# Nanobody variants against an enoyl-CoA hydratase

The target was an enoyl-CoA hydratase from Actinomycetes.

Target sequence: MPAVLVERDGEITTLTLHRPDALNTLNVDLVRELTDALDAVDEDPGCRVVILTGSGRAFCAGLDLNGYDDDDLDAEQGGVIPMFERQQDIAGLALRLHGLRQPVITAVNGPAAGGGLALVCASDIRIGSTSSVYAVGFIRAGFSACDIGVSWLLPRLVGTGRAHELMLTGRKFTAVEAERYGLLVDLAEPEELLERARSTARAILANPPLSVELTKVGMWAAVESDSFSATVEFENRQQMITAMTEDRGEATAAFLEKRAPRYRRR

Starting nanobody, numbered sequentially rather than by an antibody scheme: QLQLVESGGGLVQAGGSLRLSCTASGSTFNMGWFRQGPGKEREFVASIGVESGSTYYADSVKGRFTISRDNAKNTLYLQMNSLKSEDTAVYYCAALSWGRIRGVNLHWGKGTRVTVSS

Co-folded model of the target and the binder:
């Protein structure tokens, strides 16, 4: 049974965390399979938007402490180096989501804690089920809350004051609180969650592919920059690329002709 | 590494014509022309899709300029007719190529000067 399900529907790929009996906790298999799926999606020219969600009652309840606290594999392979490589693999998920060529919409179907919350934060757009619940959680398990990119991502999503309170307390917060704080852009009833995510994906699909890809590059480059003028200069150069594309011309033609555009990513 | 070599710039009277050329040293999927006039920002002029042949023009040049491409020679052309003094600029060839890992690379030529005298 795969730990990550991959479903392609047109230009949308849905990645579903699939360890429902274990609350989709991050074990070696899930981390490897999600890594492989993200790498494959990044290289798939037919995929334009990614939806990430969980199967069963949880999105991802964090690290599988039984699978990663069970030192049988670590003891047999020796010491701190396998632990560090496991940490790199887990944290690598956040880096891959953040750096993915396509926009990532996370449909949070239920509890998202620790590493699960980190994956939520690392996506570009977040929609939550009204039944979803959130916790940074690392600190309650005896770890630093600064893990899997959370210390960089969460303050930029909910503001530093709120992010620090959530990280230091480790407390749970509700879907309504998550929306109010700015973590989620929308709430949906559980049975409507995936369609709401698909509707958002279709809104993205209405735009030219290279323009969307360059927008994601630019969004995060701007967040990482400490110079407004350097950011604007980067924007100007990237805009020269879009100005030259066939798809920009198609967008204009389709608008003037009142028809659906046909984009070729050129 | 992709190189773009422009030619064809020069001095021309208003109402006249000029043809610019640009040869690319490697594979591209889109090519075009930009220009930068005195005291102005660099602006889009025209582009052409390498495989499709689809063309796009800035409003300021539409009907007067024609972009075309000789695929066998890997050469881009800009036929400029009914030239006006405001067309005076350095004209830059530009091209898009696919990158190895991260998408799209934009390449520039060194530019060729066009001066339209009144």
């Amino acid at each position: 049974m795969p730990a990550v399900l991959v479903e392609r529907d047109g230009e949308i790929t849905t990645l579903t965390l699939h360890r429902p009996d274990a609350l989709n906790t991050l074990n070696v298999d899930l981390v490897r399979e999600l890594t492989d799926a993200l790498d494959a999606v990044d290289e798939d020219p037919g995929c334009r938007v990614v939806i990430l969600t969980g199967s069963g009652r949880a999105f991802c309840a964090g690290l599988d402490l039984n699978g990663y606290d069970d030192d049988d594999l670590d003891a047999e392979q020796g010491g701190v180096i396998p632990m560090f490589e496991r940490q790199q693999d887990i944290a690598g998920l956040a880096l891959r989501l953040h750096g993915l060529r396509q926009p990532v919409i996370t449909a949070v179907n239920g509890p998202a804690a620790g590493g699960g919350l980190a994956l939520v934060c690392a996506s570009d757009i977040r929609i939550g089920s009204t039944s979803s619940v959130y916790a940074v959680g690392f600190i309650r398990a005896g770890f630093s809350a600064c893990d899997i990119g959370v210390s960089w991502l969460l303050p930029r999503l909910v503001g530093t004051g709120r992010a620090h309170e959530l990280m230091l307390t480790g407390r749970k917060f509700t879907a309504v609180e998550a929306e109010r704080y700015g973590l989620l852009v929308d709430l949906a009833e559980p049975e409507e969650l995936l369609e709401r995510a698909r509707s958002t994906a279709r809104a993205i699909l209405a735009n030219p592919p290279l323009s969307v890809e360059l927008t994601k590059v630019g969004m995060w480059a701007a967040v990482e920059s400490d110079s407004f003028s350097a950011t604007v200069e980067f924007e100007n150069r990237q805009q020269m690329i879009t100005a030259m594309t066939e798809d920009r011309g198609e967008a204009t033609a389709a608008f003037l002709e009142k028809r659906a555009p046909r984009y070729r990513r050129r | 590494q992709l190189q773009l070599v422009e030619s064809g710039g020069g001095l021309v009277q208003a109402g006249g014509s000029l043809r610019l050329s640009c040869t690319a040293s490697g594979s591209t999927f889109n090519m075009g022309w930009f220009r930068q006039g005195p005291g102005k920002e660099r602006e889009f002029v025209a582009s052409i899709g390498v495989e499709s042949g689809s063309t796009y023009y800035a409003d300021s040049v539409k009907g007067r300029f024609t972009i075309s491409r000789d695929n066998a020679k890997n050469t881009l052309y800009l036929q400029m007719n009914s030239l006006k003094s405001e067309d005076t600029a350095v004209y830059y060839c530009a091209a898009l190529s696919w990158g190895r890992i991260r998408g799209v690379n934009l390449h520039w030529g060194k530019g060729t000067r066009v001066t339209v005298s009144s």

Every structure and every change in binding described here was predicted by computer, not measured.

## Step 1: E51R and Y56H

In the starting binder, Glu51 only grazed target Arg264 and Arg266, and Tyr56 rested against target Gly249. With both replaced, the modelled interaction got weaker, and the start remained the working design.

The variant could not be placed reliably on the target. An arginine near two target arginines may have been repelled, but that effect could not be separated from the loss of the tyrosine.

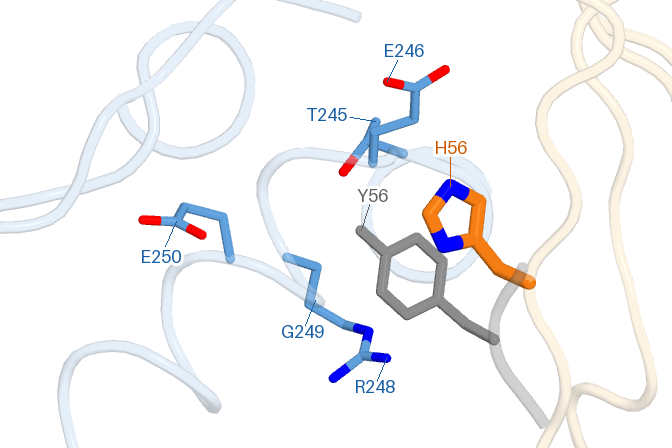
Y56H near target Glu246, Arg248 and Gly249, with the old side chain gray, the new one orange and target residues blue. Dashes in these pictures mark polar contacts in a single prediction; the text counts only contacts that most of the models share.

## Step 2: S47F and G103R

Binder Ser47 touched target Met244 and hydrogen-bonded to its backbone, while Gly103 had no lasting contact. The double variant was predicted to bind more tightly and became the working design.

Phe47 gave up the hydrogen bond but lay across target Met244, Thr245 and Glu246. Arg103 formed a salt bridge with target Asp42 and a hydrogen bond to the backbone of target Gly99, while leaning on the like-charged target Arg101. Nearby, binder Ile101 now reached target Asp42 and Glu43, and binder Arg102 reached target Pro45. The broader packing, the new polar contacts or both could explain the gain.

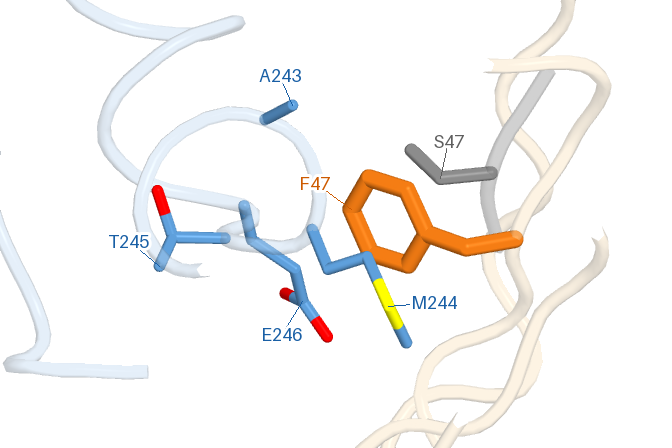
S47F beside target Met244, Thr245 and Glu246.

## Step 3: E51R

In the new working design, binder Glu51 made a salt bridge with target Arg266. Reversing its charge made the modelled interaction much weaker, so the glutamate stayed.

No dependable binding arrangement emerged. The substitution probably turned an attraction to Arg266 into a repulsion, which would also fit step 1.

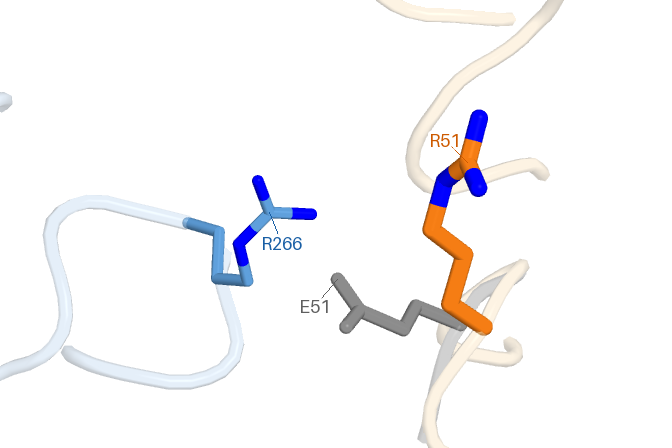
E51R laid onto the earlier design's pose, next to target Arg266.

## Step 4: L96M

Binder Leu96 sat against Ile241 and Met244, hydrophobic residues on a target helix. The methionine variant was predicted to bind far more weakly and was dropped.

Its position on the target was too uncertain for contacts to be read. Methionine is also hydrophobic, so the longer, more flexible chain may simply have fitted the helix less well.

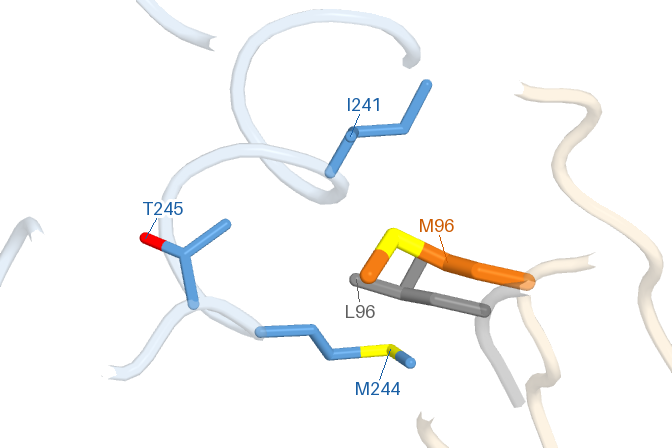
L96M with target Ile241, Met244 and Thr245.

## Step 5: R102G

Binder Arg102 touched target Pro45 and made a backbone hydrogen bond to target Arg265, with the two positive charges close together. Without the side chain, the modelled interaction got stronger, and the substitution was carried forward.

Gly102 lost the Pro45 contact but kept the hydrogen bond, which needs no side chain. Relief of charge repulsion was the likely benefit, although glycine's backbone freedom may also have helped the loop settle.

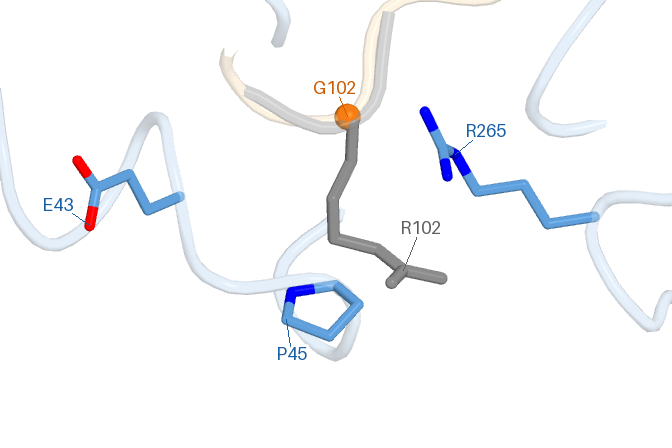
R102G among target Glu43, Pro45 and Arg265.

## Step 6: F47S and W98R

Binder Phe47 covered target Met244 through Glu246, and Trp98 lay against target Leu210 and Arg265. Predicted binding fell sharply when both were replaced, and neither substitution was kept.

The prediction did not settle on a clear complex. Two aromatic surfaces were gone, and a positive charge had been introduced where Trp98 met an arginine. Either substitution could have caused most of the loss.

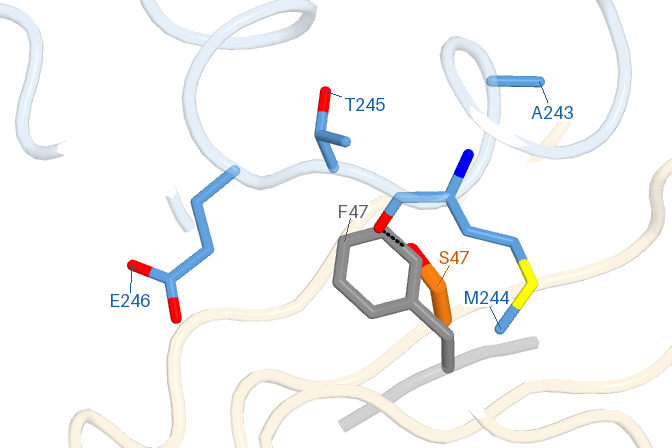
F47S alongside target Ala243 through Glu246.

## Step 7: I101R

Binder Ile101 rested on two acidic target residues, Asp42 and Glu43. With arginine there, the nanobody was predicted to bind more tightly, and this became the working design.

The binder's new Arg101 formed a salt bridge with Asp42, joining Arg103 at that residue. A side chain able to make a polar bond probably suited the carboxylate better than a hydrocarbon did.

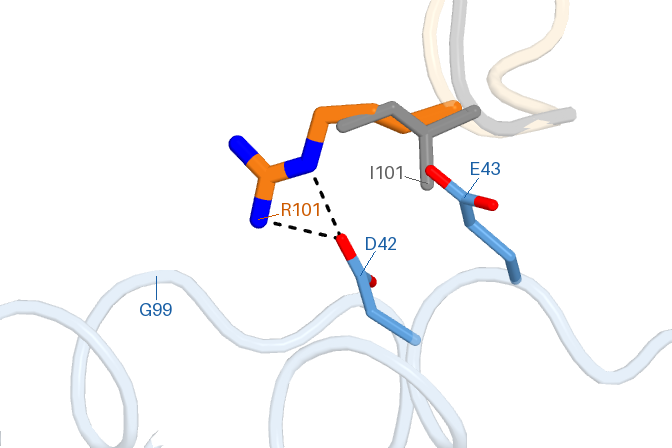
I101R near target Asp42, Glu43 and Gly99.

## Step 8: S52Y and R101E

Binder Ser52 hydrogen-bonded to target Glu246, and binder Arg101 paired with target Asp42. Together, the substitutions left the modelled interaction far weaker, and the working design was unchanged.

Tyr52 contacted target Glu246, Arg264 and Arg266 but lacked the hydrogen bond, while Glu101 put a negative charge against target Asp42 and Glu43. Other contacts shifted too, with binder Val104 leaving target Ile241 and Leu106 leaving Met240. Repulsion between the acids was a plausible cause, though the bulky tyrosine may have contributed.

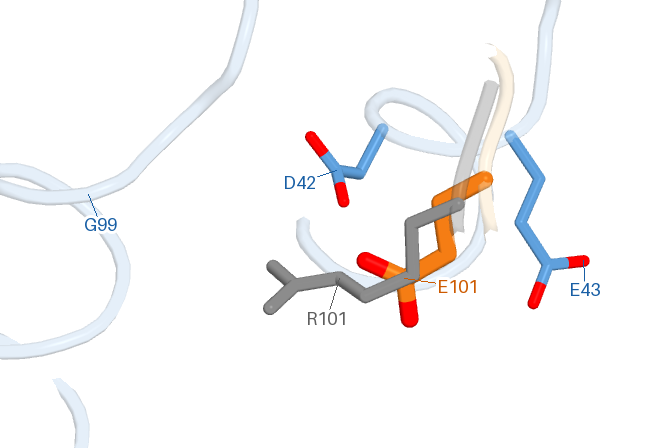
R101E with target Asp42, Glu43 and Gly99.

## Step 9: R103W

Binder Arg103 bonded to target Asp42 and the Gly99 backbone while lying beside target Arg101. Tryptophan was predicted to bind more weakly, so the arginine was retained.

Trp103 rested on target Arg101 and Val217, and the binder's own Arg101 took over the bond to Gly99. Removing the like-charge pairing apparently did not make up for the lost salt bridge.

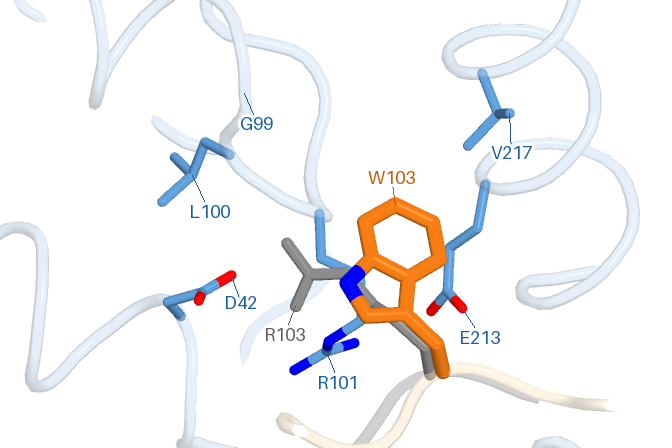
R103W among target Asp42, Gly99, Arg101 and Val217.

## Step 10: L96I

Binder Leu96, in contact with target Ile241 and Met244, was exchanged for its isomer. The modelled interaction got much weaker, and leucine stayed.

Ile96 touched the same two residues, so the local contacts did not explain the loss. Elsewhere, binder Trp98 lost target Leu210 and gained Arg266, and binder Tyr56 moved from target Glu246 to Arg248. Branching closer to the backbone may have altered how the nanobody sat.

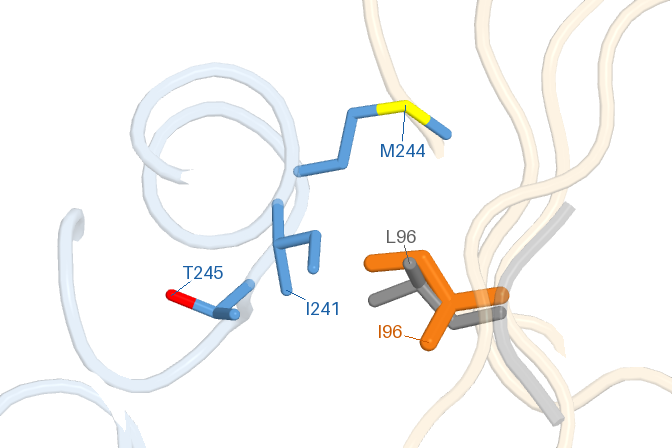
L96I beside target Ile241, Met244 and Thr245.

## Step 11: F29Y

Binder Phe29 lay against target Arg266. Adding a hydroxyl to its ring gave a variant predicted to bind far more weakly, which was set aside.

Tyr29 still met Arg266, but binder Trp98 lost target Leu210. The hydroxyl may have been hard to accommodate, although the contacts gave little explanation for so large an effect.

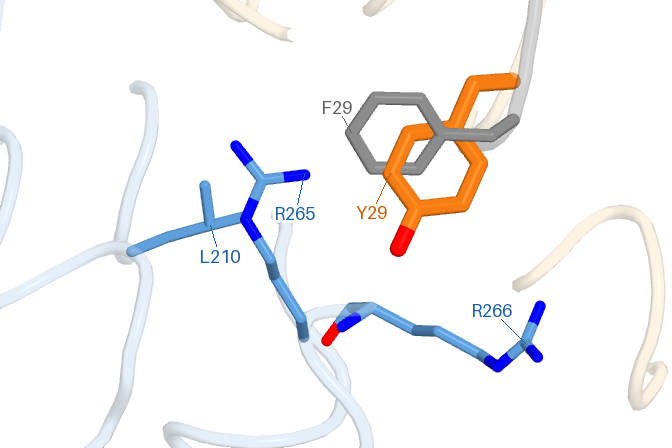
F29Y near target Leu210, Arg265 and Arg266.

## Step 12: L96F

An aromatic ring replaced binder Leu96 where it met target Ile241 and Met244. The result was a much weaker modelled interaction, and the working design kept its leucine.

Phe96 held both contacts and added target Thr245. However, binder Trp98, Val104 and Leu106 lost target Leu210, Ile241 and Met240, respectively. The larger ring probably propped its neighbours away from the surface, which again suggested a need for leucine's particular shape.

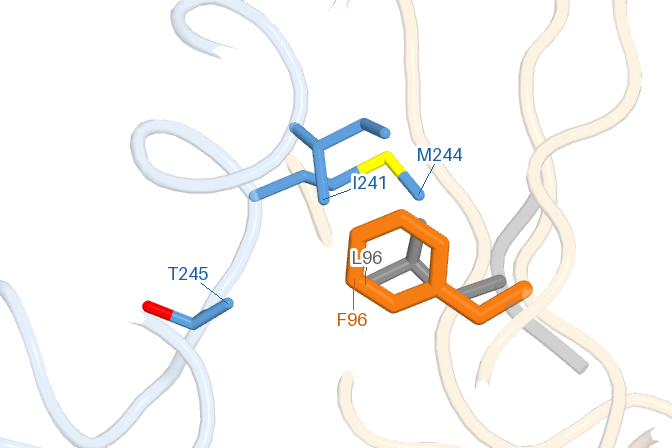
L96F with target Ile241, Met244 and Thr245.

## Step 13: R101Y and R103Q

Binder Arg101 and Arg103 both formed salt bridges with target Asp42, and Arg103 also bonded to the target Gly99 backbone. The double variant was predicted to bind much more weakly and was not carried forward.

Tyr101 leaned on target Glu43, and Gln103 only brushed target Arg265. The hydrophobic contacts lost in step 12 disappeared here too. Leaving Asp42 without either partner may have loosened the whole loop, though the share of each substitution was unknown.

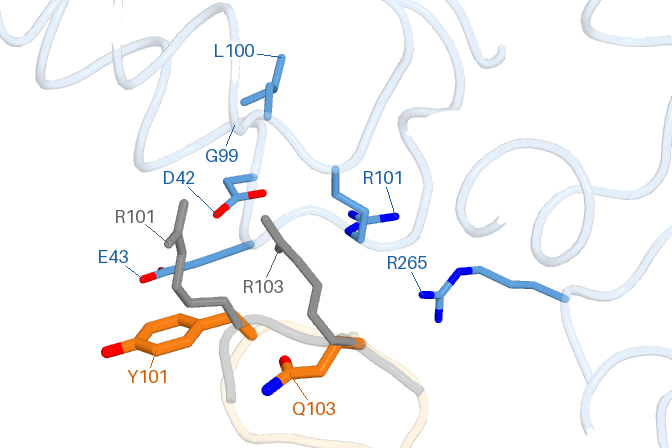
R101Y and R103Q near target Asp42, Glu43, Gly99 and Arg265.

## Step 14: R103Y

Binder Arg103, the partner of target Asp42, Gly99 and Arg101, was replaced on its own. The modelled interaction weakened, so arginine remained in place.

Tyr103 kept the hydrogen bond to the Gly99 backbone and the contact with target Arg101, and binder Arg101 also bonded to Gly99. As with tryptophan, the salt bridge from position 103 was missing, which made it the likeliest reason for arginine's advantage.

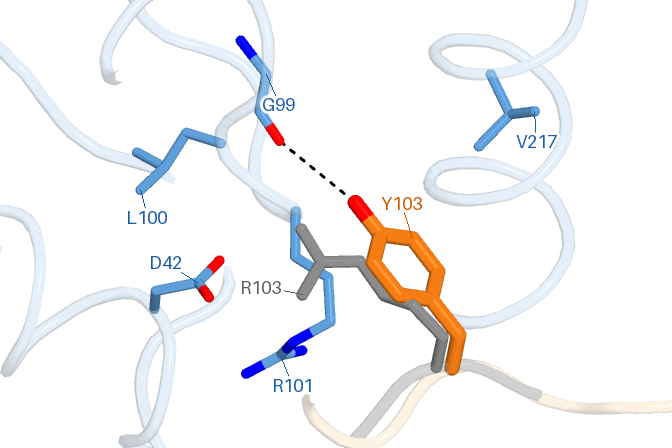
R103Y among target Asp42, Gly99 and Arg101.

## Step 15: R101S

Binder Arg101, salt-bridged to target Asp42, became a small, neutral serine. Predicted binding was essentially unchanged, and the working design kept the arginine.

Ser101 hydrogen-bonded to Asp42. This suggested that a polar bond to that residue mattered more at this position than a positive charge.

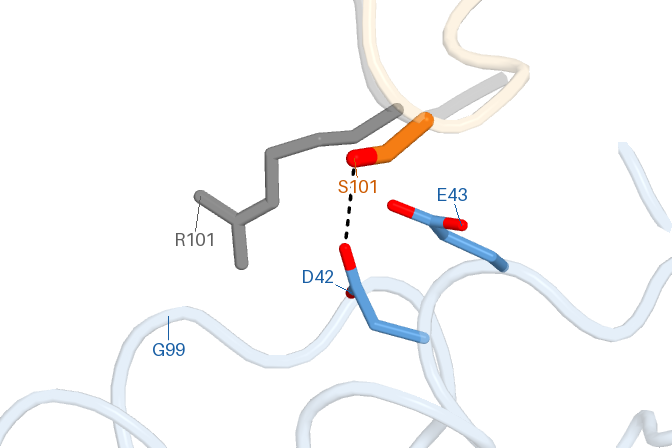
R101S beside target Asp42, Glu43 and Gly99.

## The final design and what the target wants

The best design was the one from step 7, carrying S47F, I101R, R102G and G103R. It was predicted to bind far more tightly than the start, with a confidently modelled interface.

Final sequence: QLQLVESGGGLVQAGGSLRLSCTASGSTFNMGWFRQGPGKEREFVAFIGVESGSTYYADSVKGRFTISRDNAKNTLYLQMNSLKSEDTAVYYCAALSWGRRGRVNLHWGKGTRVTVSS

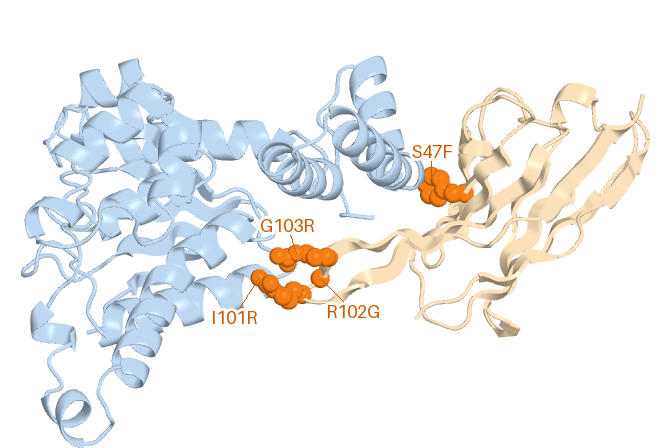
The final complex, with the target pale blue, the binder pale orange and side chains that differ from the start as orange spheres.

The predictions favored a closely fitted hydrophobic face over target Leu210, Met240, Ile241 and Met244, supplied by binder Phe34, Phe47, Ala94, Leu96, Trp98, Val104, Leu106 and Trp108. Of these, only Leu96 was varied alone, and it was strongly preferred to methionine, isoleucine and phenylalanine. Binder Phe29 was likewise preferred to tyrosine against target Arg266.

Around that face, they favored matched polar groups. Target Asp42 was best served by arginine at binder position 103 and a hydrogen-bond donor, arginine or serine, at 101. Glutamate at 51 suited target Arg266, glycine at 102 suited the backbone bond to target Arg265, and the best design retained Ser52's bond to target Glu246.

The predictions argued against arginine at binder positions 51 and 102, aromatic rings at 103 and, on the evidence of a double substitution only, an acid at 101. They also gave reason to distrust seemingly conservative swaps at 29 and 96.